# Nanobody variants against a SPOR domain-containing protein

Target, a SPOR domain-containing protein: MPAATKVAAENTKTKPAAKNAKTKLADADEPKSKGKKKKNPKATYAIQVGAFKDKSLASDWVKKMQSRFGEHLTDSTTQIAKNDNGWYRTRFATLTKEQAAAACKSISAKHLDCMVIKPEA

Starting nanobody (VHH), numbered sequentially like the target: QVQLQESGGGLVQAGGSLRLSCAASGRTSSIYSVGWFRQAPGKEREFVATILLILDFTYYTDSVKGRFTISRDNAKNTVYLQMNSLKPDDTAVYYCAATLRRSTFLTFAGAYQYWGQGTQVTVSS

All structures and binding outcomes here are computed predictions, with no affinity measurements behind them.

## D56W

Replacing Asp56 in the nanobody's CDR2 with tryptophan is predicted to weaken binding sharply. The aspartate only grazes target Lys64, yet the variant cannot be placed reliably on the target. So small a contact explains little, and the aspartate may instead help shape its own loop. The starting design remains the parent sequence.

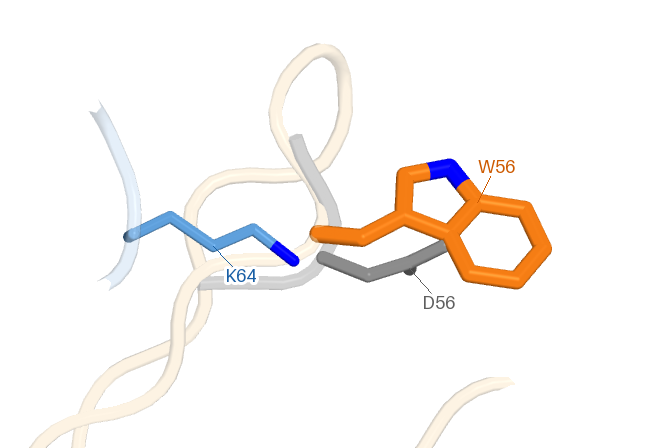
D56W beside target Lys64, overlaid on the earlier pose, with the old side chain gray, the new one orange and target residues blue. Dashes in these pictures mark polar contacts in a single prediction; the discussion ignores those that don't recur across predictions.

## F105R + F108L + A109L + G110D

These four CDR3 changes together are expected to enhance affinity. Nanobody Arg105 lies against target Trp87, as the phenylalanine did, and arginine's flat, charged end is generally a good partner for an indole ring. Leu108 gives up the contact that Phe108 made with target Lys53, while nanobody positions 109 and 110 have no lasting contact before or after. No single change can be credited, and all four enter the parent sequence.

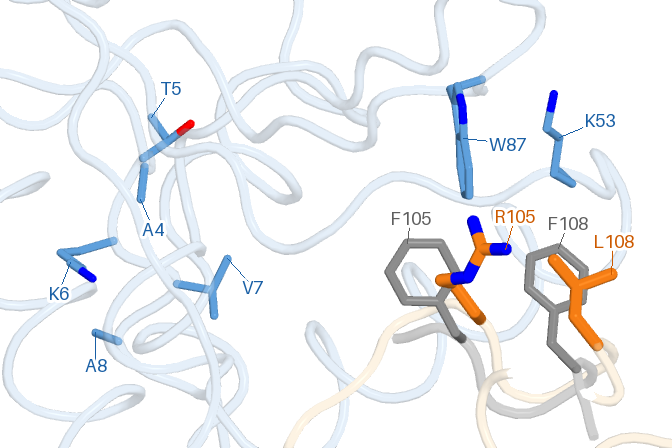
F105R and F108L with target Lys53, Trp87 and the stretch from Ala4 to Ala8.

## I54N + T104S

This pair, one change in CDR2 and one in CDR3, scores far below the parent sequence. Nanobody Ile54 rests against target His111 and Leu112, while nanobody Thr104 hydrogen-bonds to the backbone of target Ala51 and touches Phe52. Asparagine makes the first site polar, and serine keeps the hydroxyl at the second but drops a methyl group. Either loss of nonpolar surface could matter, although the variant's binding mode is too uncertain to tell.

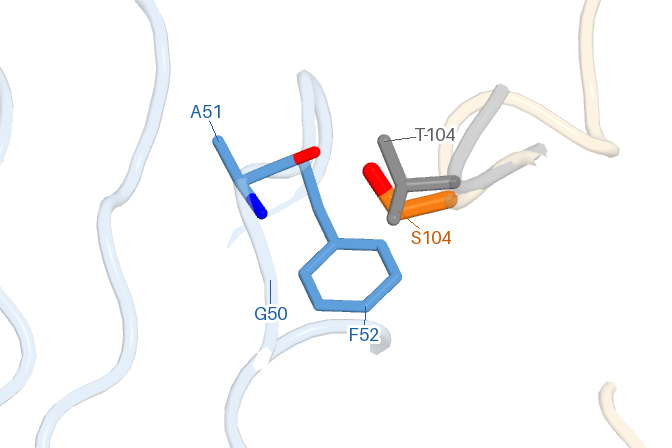
T104S overlaid on the earlier pose, near target Gly50, Ala51 and Phe52.

## L55M + L108I

Methionine at CDR2 position 55 with isoleucine at CDR3 position 108 is computed to be highly unfavorable. In the parent sequence, Leu55 nestles among target Trp61, Lys64, Arg68 and Leu112, and makes backbone hydrogen bonds to Lys64 and Arg68. Nanobody Leu108 has no regular partner. The variant yields no dependable complex. A longer, more flexible methionine may fit the site poorly, but an effect from position 108 cannot be excluded.

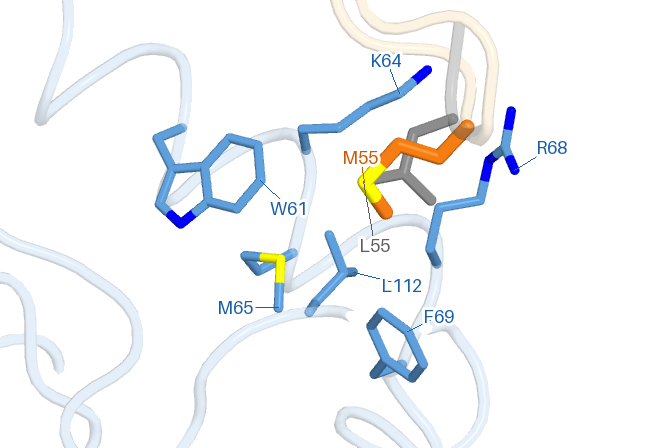
L55M overlaid on the earlier pose, among target Trp61, Lys64, Met65, Arg68, Phe69 and Leu112.

## L55W + T107K

A large loss of affinity is expected when Leu55 becomes tryptophan and Thr107 becomes lysine. The indole may be too bulky for the space between target Trp61 and Leu112. In CDR3, the change removes the threonine that hydrogen-bonds to target Asp54; lysine complements that charge but has a much longer reach. With no trustworthy model of the complex, both explanations stay open.

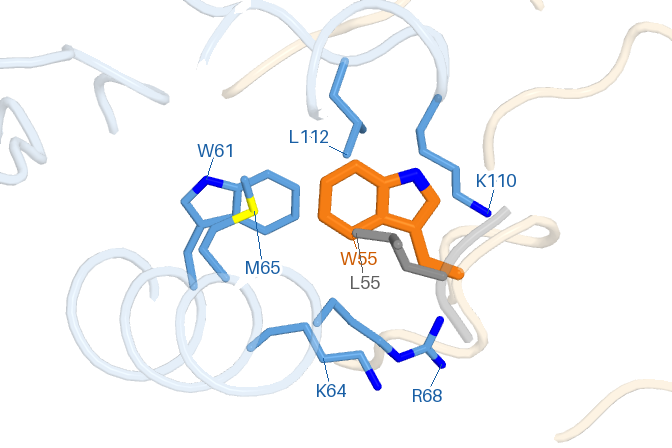
L55W overlaid on the earlier pose, with target Trp61, Lys64, Met65, Arg68, Lys110 and Leu112.

## L55I

Isoleucine at nanobody position 55 is predicted to strengthen binding. It meets the same four target residues as leucine and keeps the backbone hydrogen bond to Lys64, though not the one to Arg68. The contacts alone do not explain the gain. Isoleucine has leucine's size but branches nearer the backbone, which may suit the site or steady the loop. Ile55 is carried forward.

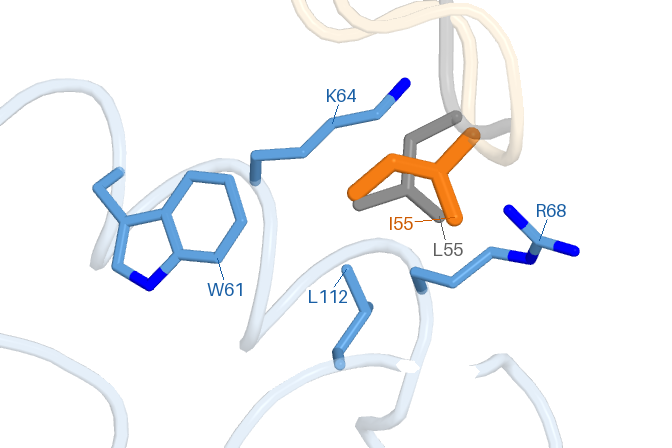
L55I among target Trp61, Lys64, Arg68 and Leu112.

## Y59I

Changing Tyr59 in CDR2 to isoleucine is predicted to be strongly deleterious. The tyrosine hydrogen-bonds to target Ser56 and lies along Ser56, Leu57 and Asp60 in a helix, whereas isoleucine retains only Leu57. The nanobody shifts: its Ile54 gains contact with target Leu112, but its Thr107 loses the hydrogen bond to target Asp54. Tyrosine's reach and hydroxyl probably help fix the binding orientation.

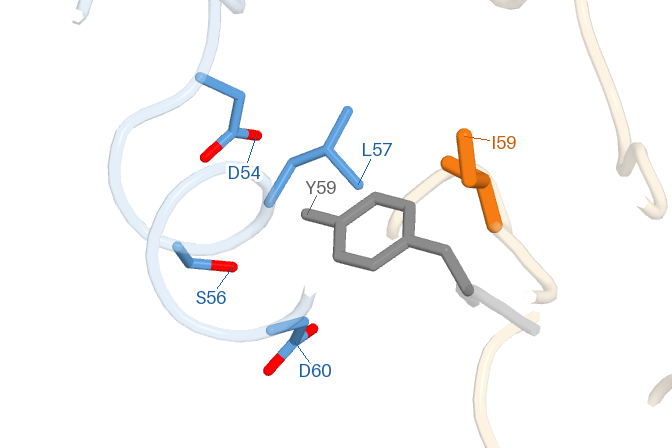
Y59I with target Asp54, Ser56, Leu57 and Asp60.

## Y59F + T107V

This variant scores well below the parent sequence, by a large margin. Each change removes a hydroxyl while roughly preserving shape. Nanobody Phe59 touches only target Leu57, and Val107 merely brushes that same residue, so the hydrogen bonds to target Ser56 and Asp54 are both gone and the nanobody sits differently. This polar patch seems to need hydrogen-bonding partners, though the cost cannot be divided between the two changes.

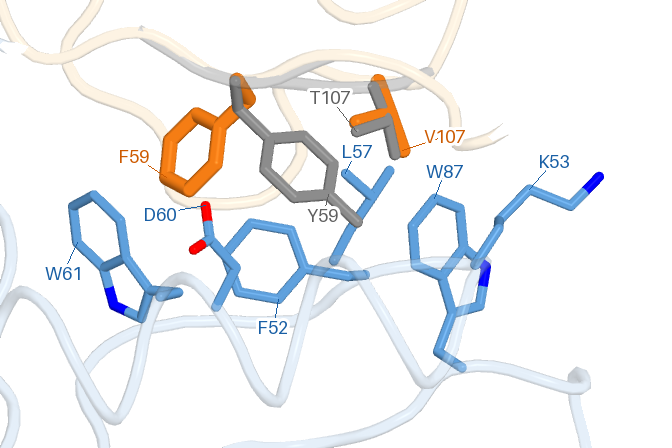
Y59F and T107V, with the old binder overlaid on the new pose, near target Phe52, Lys53, Leu57, Asp60, Trp61 and Trp87.

## L108N

Asparagine at CDR3 position 108 is expected to reduce affinity. The leucine has no persistent target contact, and the asparagine makes only a glancing one with target Thr5. The nanobody nevertheless moves, and target Asp54 trades its hydrogen bond with nanobody Thr107 for one with Tyr59. Position 108 may therefore act indirectly, by influencing how the loop presents its neighbor.

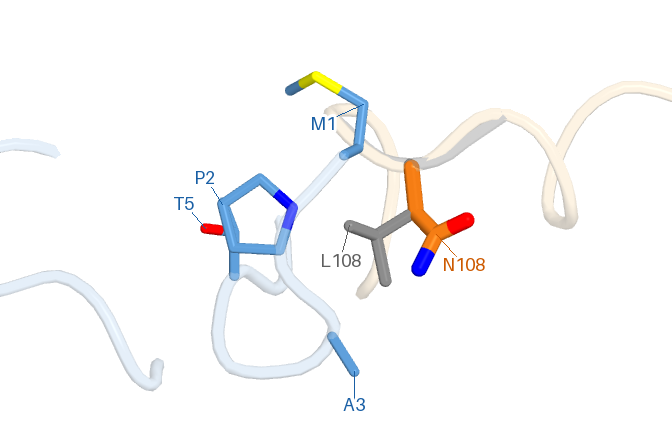
L108N, with the old binder overlaid on the new pose, near target Met1, Pro2, Ala3 and Thr5.

## I55Y + T104S

Tyrosine at position 55 combined with serine at 104 is predicted to weaken binding greatly. A large ring replaces the compact Ile55 between the target's Trp61 helix and Leu112, and nanobody Thr104 loses its methyl group beside target Ala51 and Phe52. No credible bound arrangement emerges. Both crowding and lost packing are plausible, and because T104S again has a companion change, its own effect is unknown.

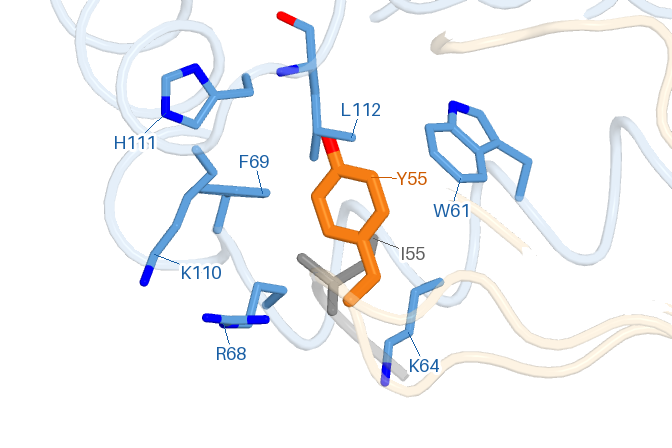
I55Y overlaid on the earlier pose, with target Trp61, Lys64, Arg68, Phe69, Lys110, His111 and Leu112.

## T107P

Proline in place of nanobody Thr107 is computed to be unfavorable. It cannot donate a hydrogen bond to target Asp54 and leans on target Leu57 instead. The binding orientation changes, and nanobody Tyr59 picks up a bond to Asp54. As with L108N, that exchange apparently does not make up for the threonine's bond, although proline's backbone constraint may also contribute.

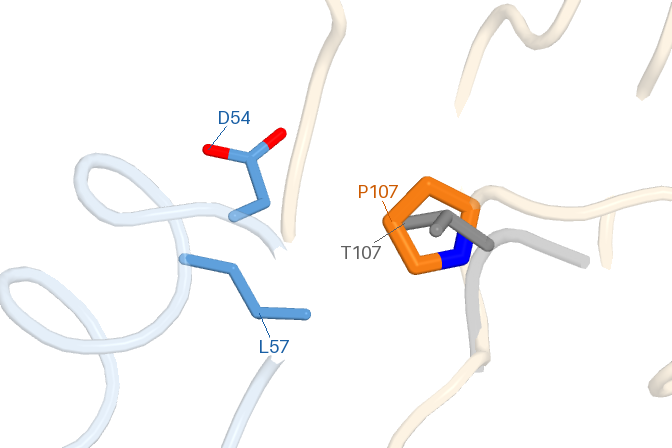
T107P beside target Asp54 and Leu57.

## Y59K + R102F

Together, these changes are expected to reduce affinity severely. Arg102 in CDR3 forms a salt bridge with target Asp113 and both touches His111 and hydrogen-bonds to its backbone; phenylalanine can supply neither polar interaction from its side chain. Lysine at nanobody position 59 also removes the ring and hydroxyl facing target Ser56. Two separate anchors are altered at once, and the variant's placement is unresolved.

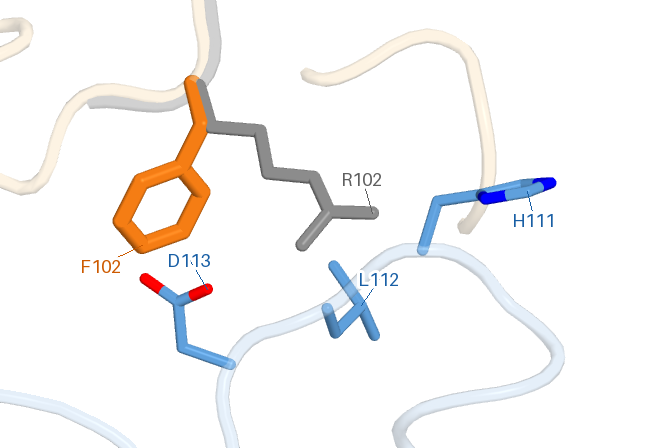
R102F overlaid on the earlier pose, near target His111, Leu112 and Asp113.

## L52V + I54V

Two valines in CDR2 are predicted to be beneficial. Nanobody Val52 keeps leucine's contact with target Trp61, and Val54 sits against target Lys110 and Leu112, which the isoleucine only skims in the parent sequence. Elsewhere, nanobody Asp56 gains a backbone hydrogen bond to target Lys64, and Arg102 adds packing against target Asp113. Slightly smaller hydrophobic side chains may let the loop settle closer. The two changes are kept as a pair.

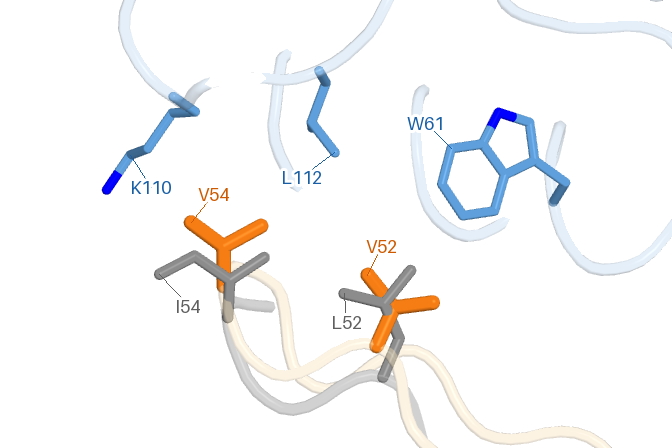
L52V and I54V with target Trp61, Lys110 and Leu112.

## D56R + T104R

Arginines at nanobody positions 56 and 104 are computed to be very unfavorable. The first reverses a charge beside target Lys64, where Asp56 now makes a backbone hydrogen bond. The second puts a long side chain where threonine fits against the strand bearing target Ala51 and Phe52. Repulsion, crowding or a disturbed loop could each be responsible, as the modelled complex is unreliable.

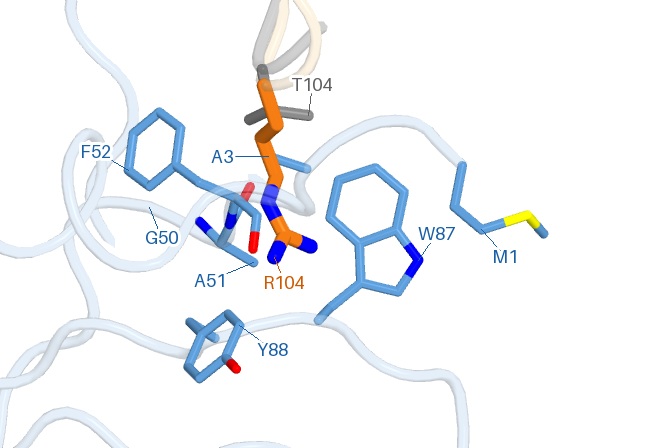
T104R overlaid on the earlier pose, near target Gly50, Ala51, Phe52, Trp87 and Tyr88.

## D56P

With proline at position 56, the variant scores far below the parent sequence. Nanobody Asp56 makes a backbone hydrogen bond to target Lys64, while the proline variant has no well-defined position on the target. Proline restricts the backbone and lacks aspartate's charge. Since the very different tryptophan also scores far lower, the likely common cause is loss of the aspartate's support for CDR2 or of its charge near Lys64.

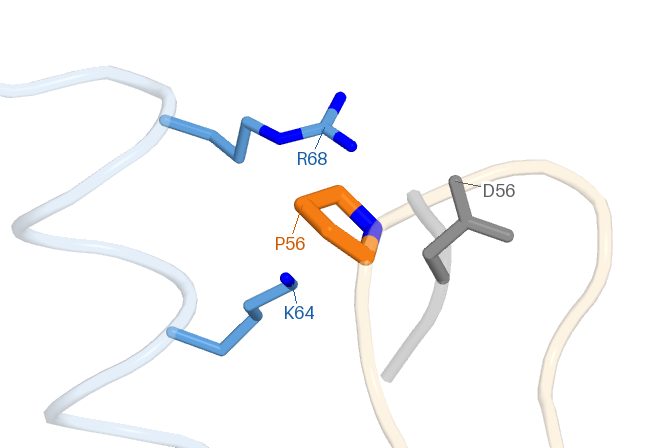
D56P overlaid on the earlier pose, beside target Lys64 and Arg68.

## L100T + A111G

These two CDR3 changes are predicted to strengthen binding. Neither position holds a steady contact with the target before or after. However, nanobody Leu106 gains contact with target Leu57, while Asp56 loses its backbone hydrogen bond to target Lys64, suggesting that this bond is dispensable. The benefit may come from a rearranged CDR3, though the contacts do not show how. Both changes join the parent sequence.

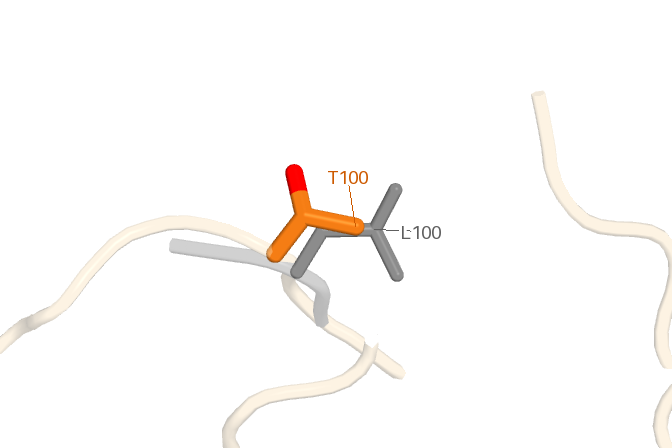
L100T, with no target residue close enough to be drawn.

## D56Y + Y59L

This CDR2 pair is predicted to be highly deleterious. Nanobody Asp56, again only lightly touching target Lys64, gives way to a bulky ring. Leucine at 59 removes the hydroxyl bonded to target Ser56 and the ring lying along Ser56 and Leu57. The variant's docking is uncertain, and the outcome agrees with the single changes at both positions.

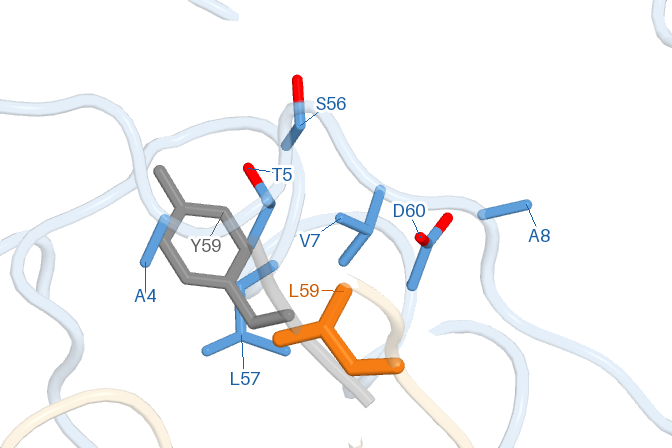
Y59L with target Ser56, Leu57 and Asp60, and nearby Ala4, Thr5, Val7 and Ala8.

## The resulting design and what the target favors

The best design carries L52V + I54V + L55I + L100T + F105R + F108L + A109L + G110D + A111G. It scores far above the starting nanobody, and its interface is predicted with confidence.

Final sequence: QVQLQESGGGLVQAGGSLRLSCAASGRTSSIYSVGWFRQAPGKEREFVATIVLVIDFTYYTDSVKGRFTISRDNAKNTVYLQMNSLKPDDTAVYYCAATTRRSTRLTLLDGYQYWGQGTQVTVSS

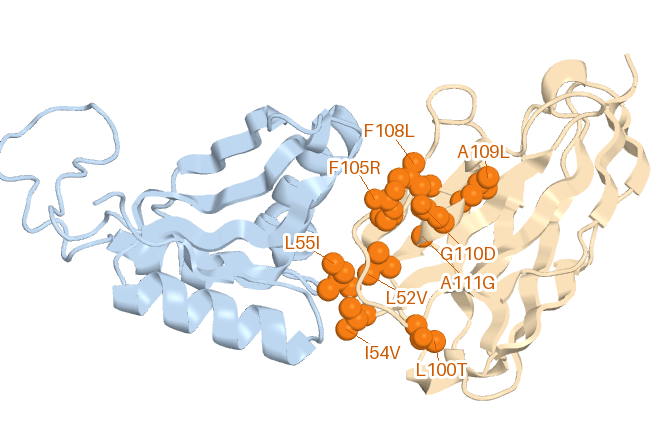
The final complex, with the target pale blue, the nanobody pale orange and side chains that differ from the start as orange spheres.

The predictions favor compact, branched hydrophobic residues in CDR2 against the surface formed by target Trp61, Lys64, Arg68, Lys110 and Leu112. Nanobody Val52, Val54 and Ile55 fill this role, with Ile55 also making backbone hydrogen bonds to Lys64 and Arg68. Nanobody Phe57 covers the helix from target Leu57 to Lys64, Leu106 meets Leu57, and Tyr32 in CDR1 meets Leu112, although none of these three is varied.

Around that core, the predictions favor hydroxyl-bearing side chains: nanobody Tyr59 for target Ser56, Thr107 for target Asp54, and Thr104 beside target Ala51 and Phe52. Nanobody Arg102 pairs with target Asp113, and Arg105 lies against target Trp87. The evidence for positions 102, 104 and 105 comes only from combined changes.

The predictions argue against replacing nanobody Asp56 or Tyr59, and against changes that cost Thr107 its hydrogen bond. Long or aromatic side chains at 55 and a polar one at 54 also look risky, though each appears only alongside another change. CDR3 positions with little target contact can move predicted binding in either direction, so they should not be treated as free to vary.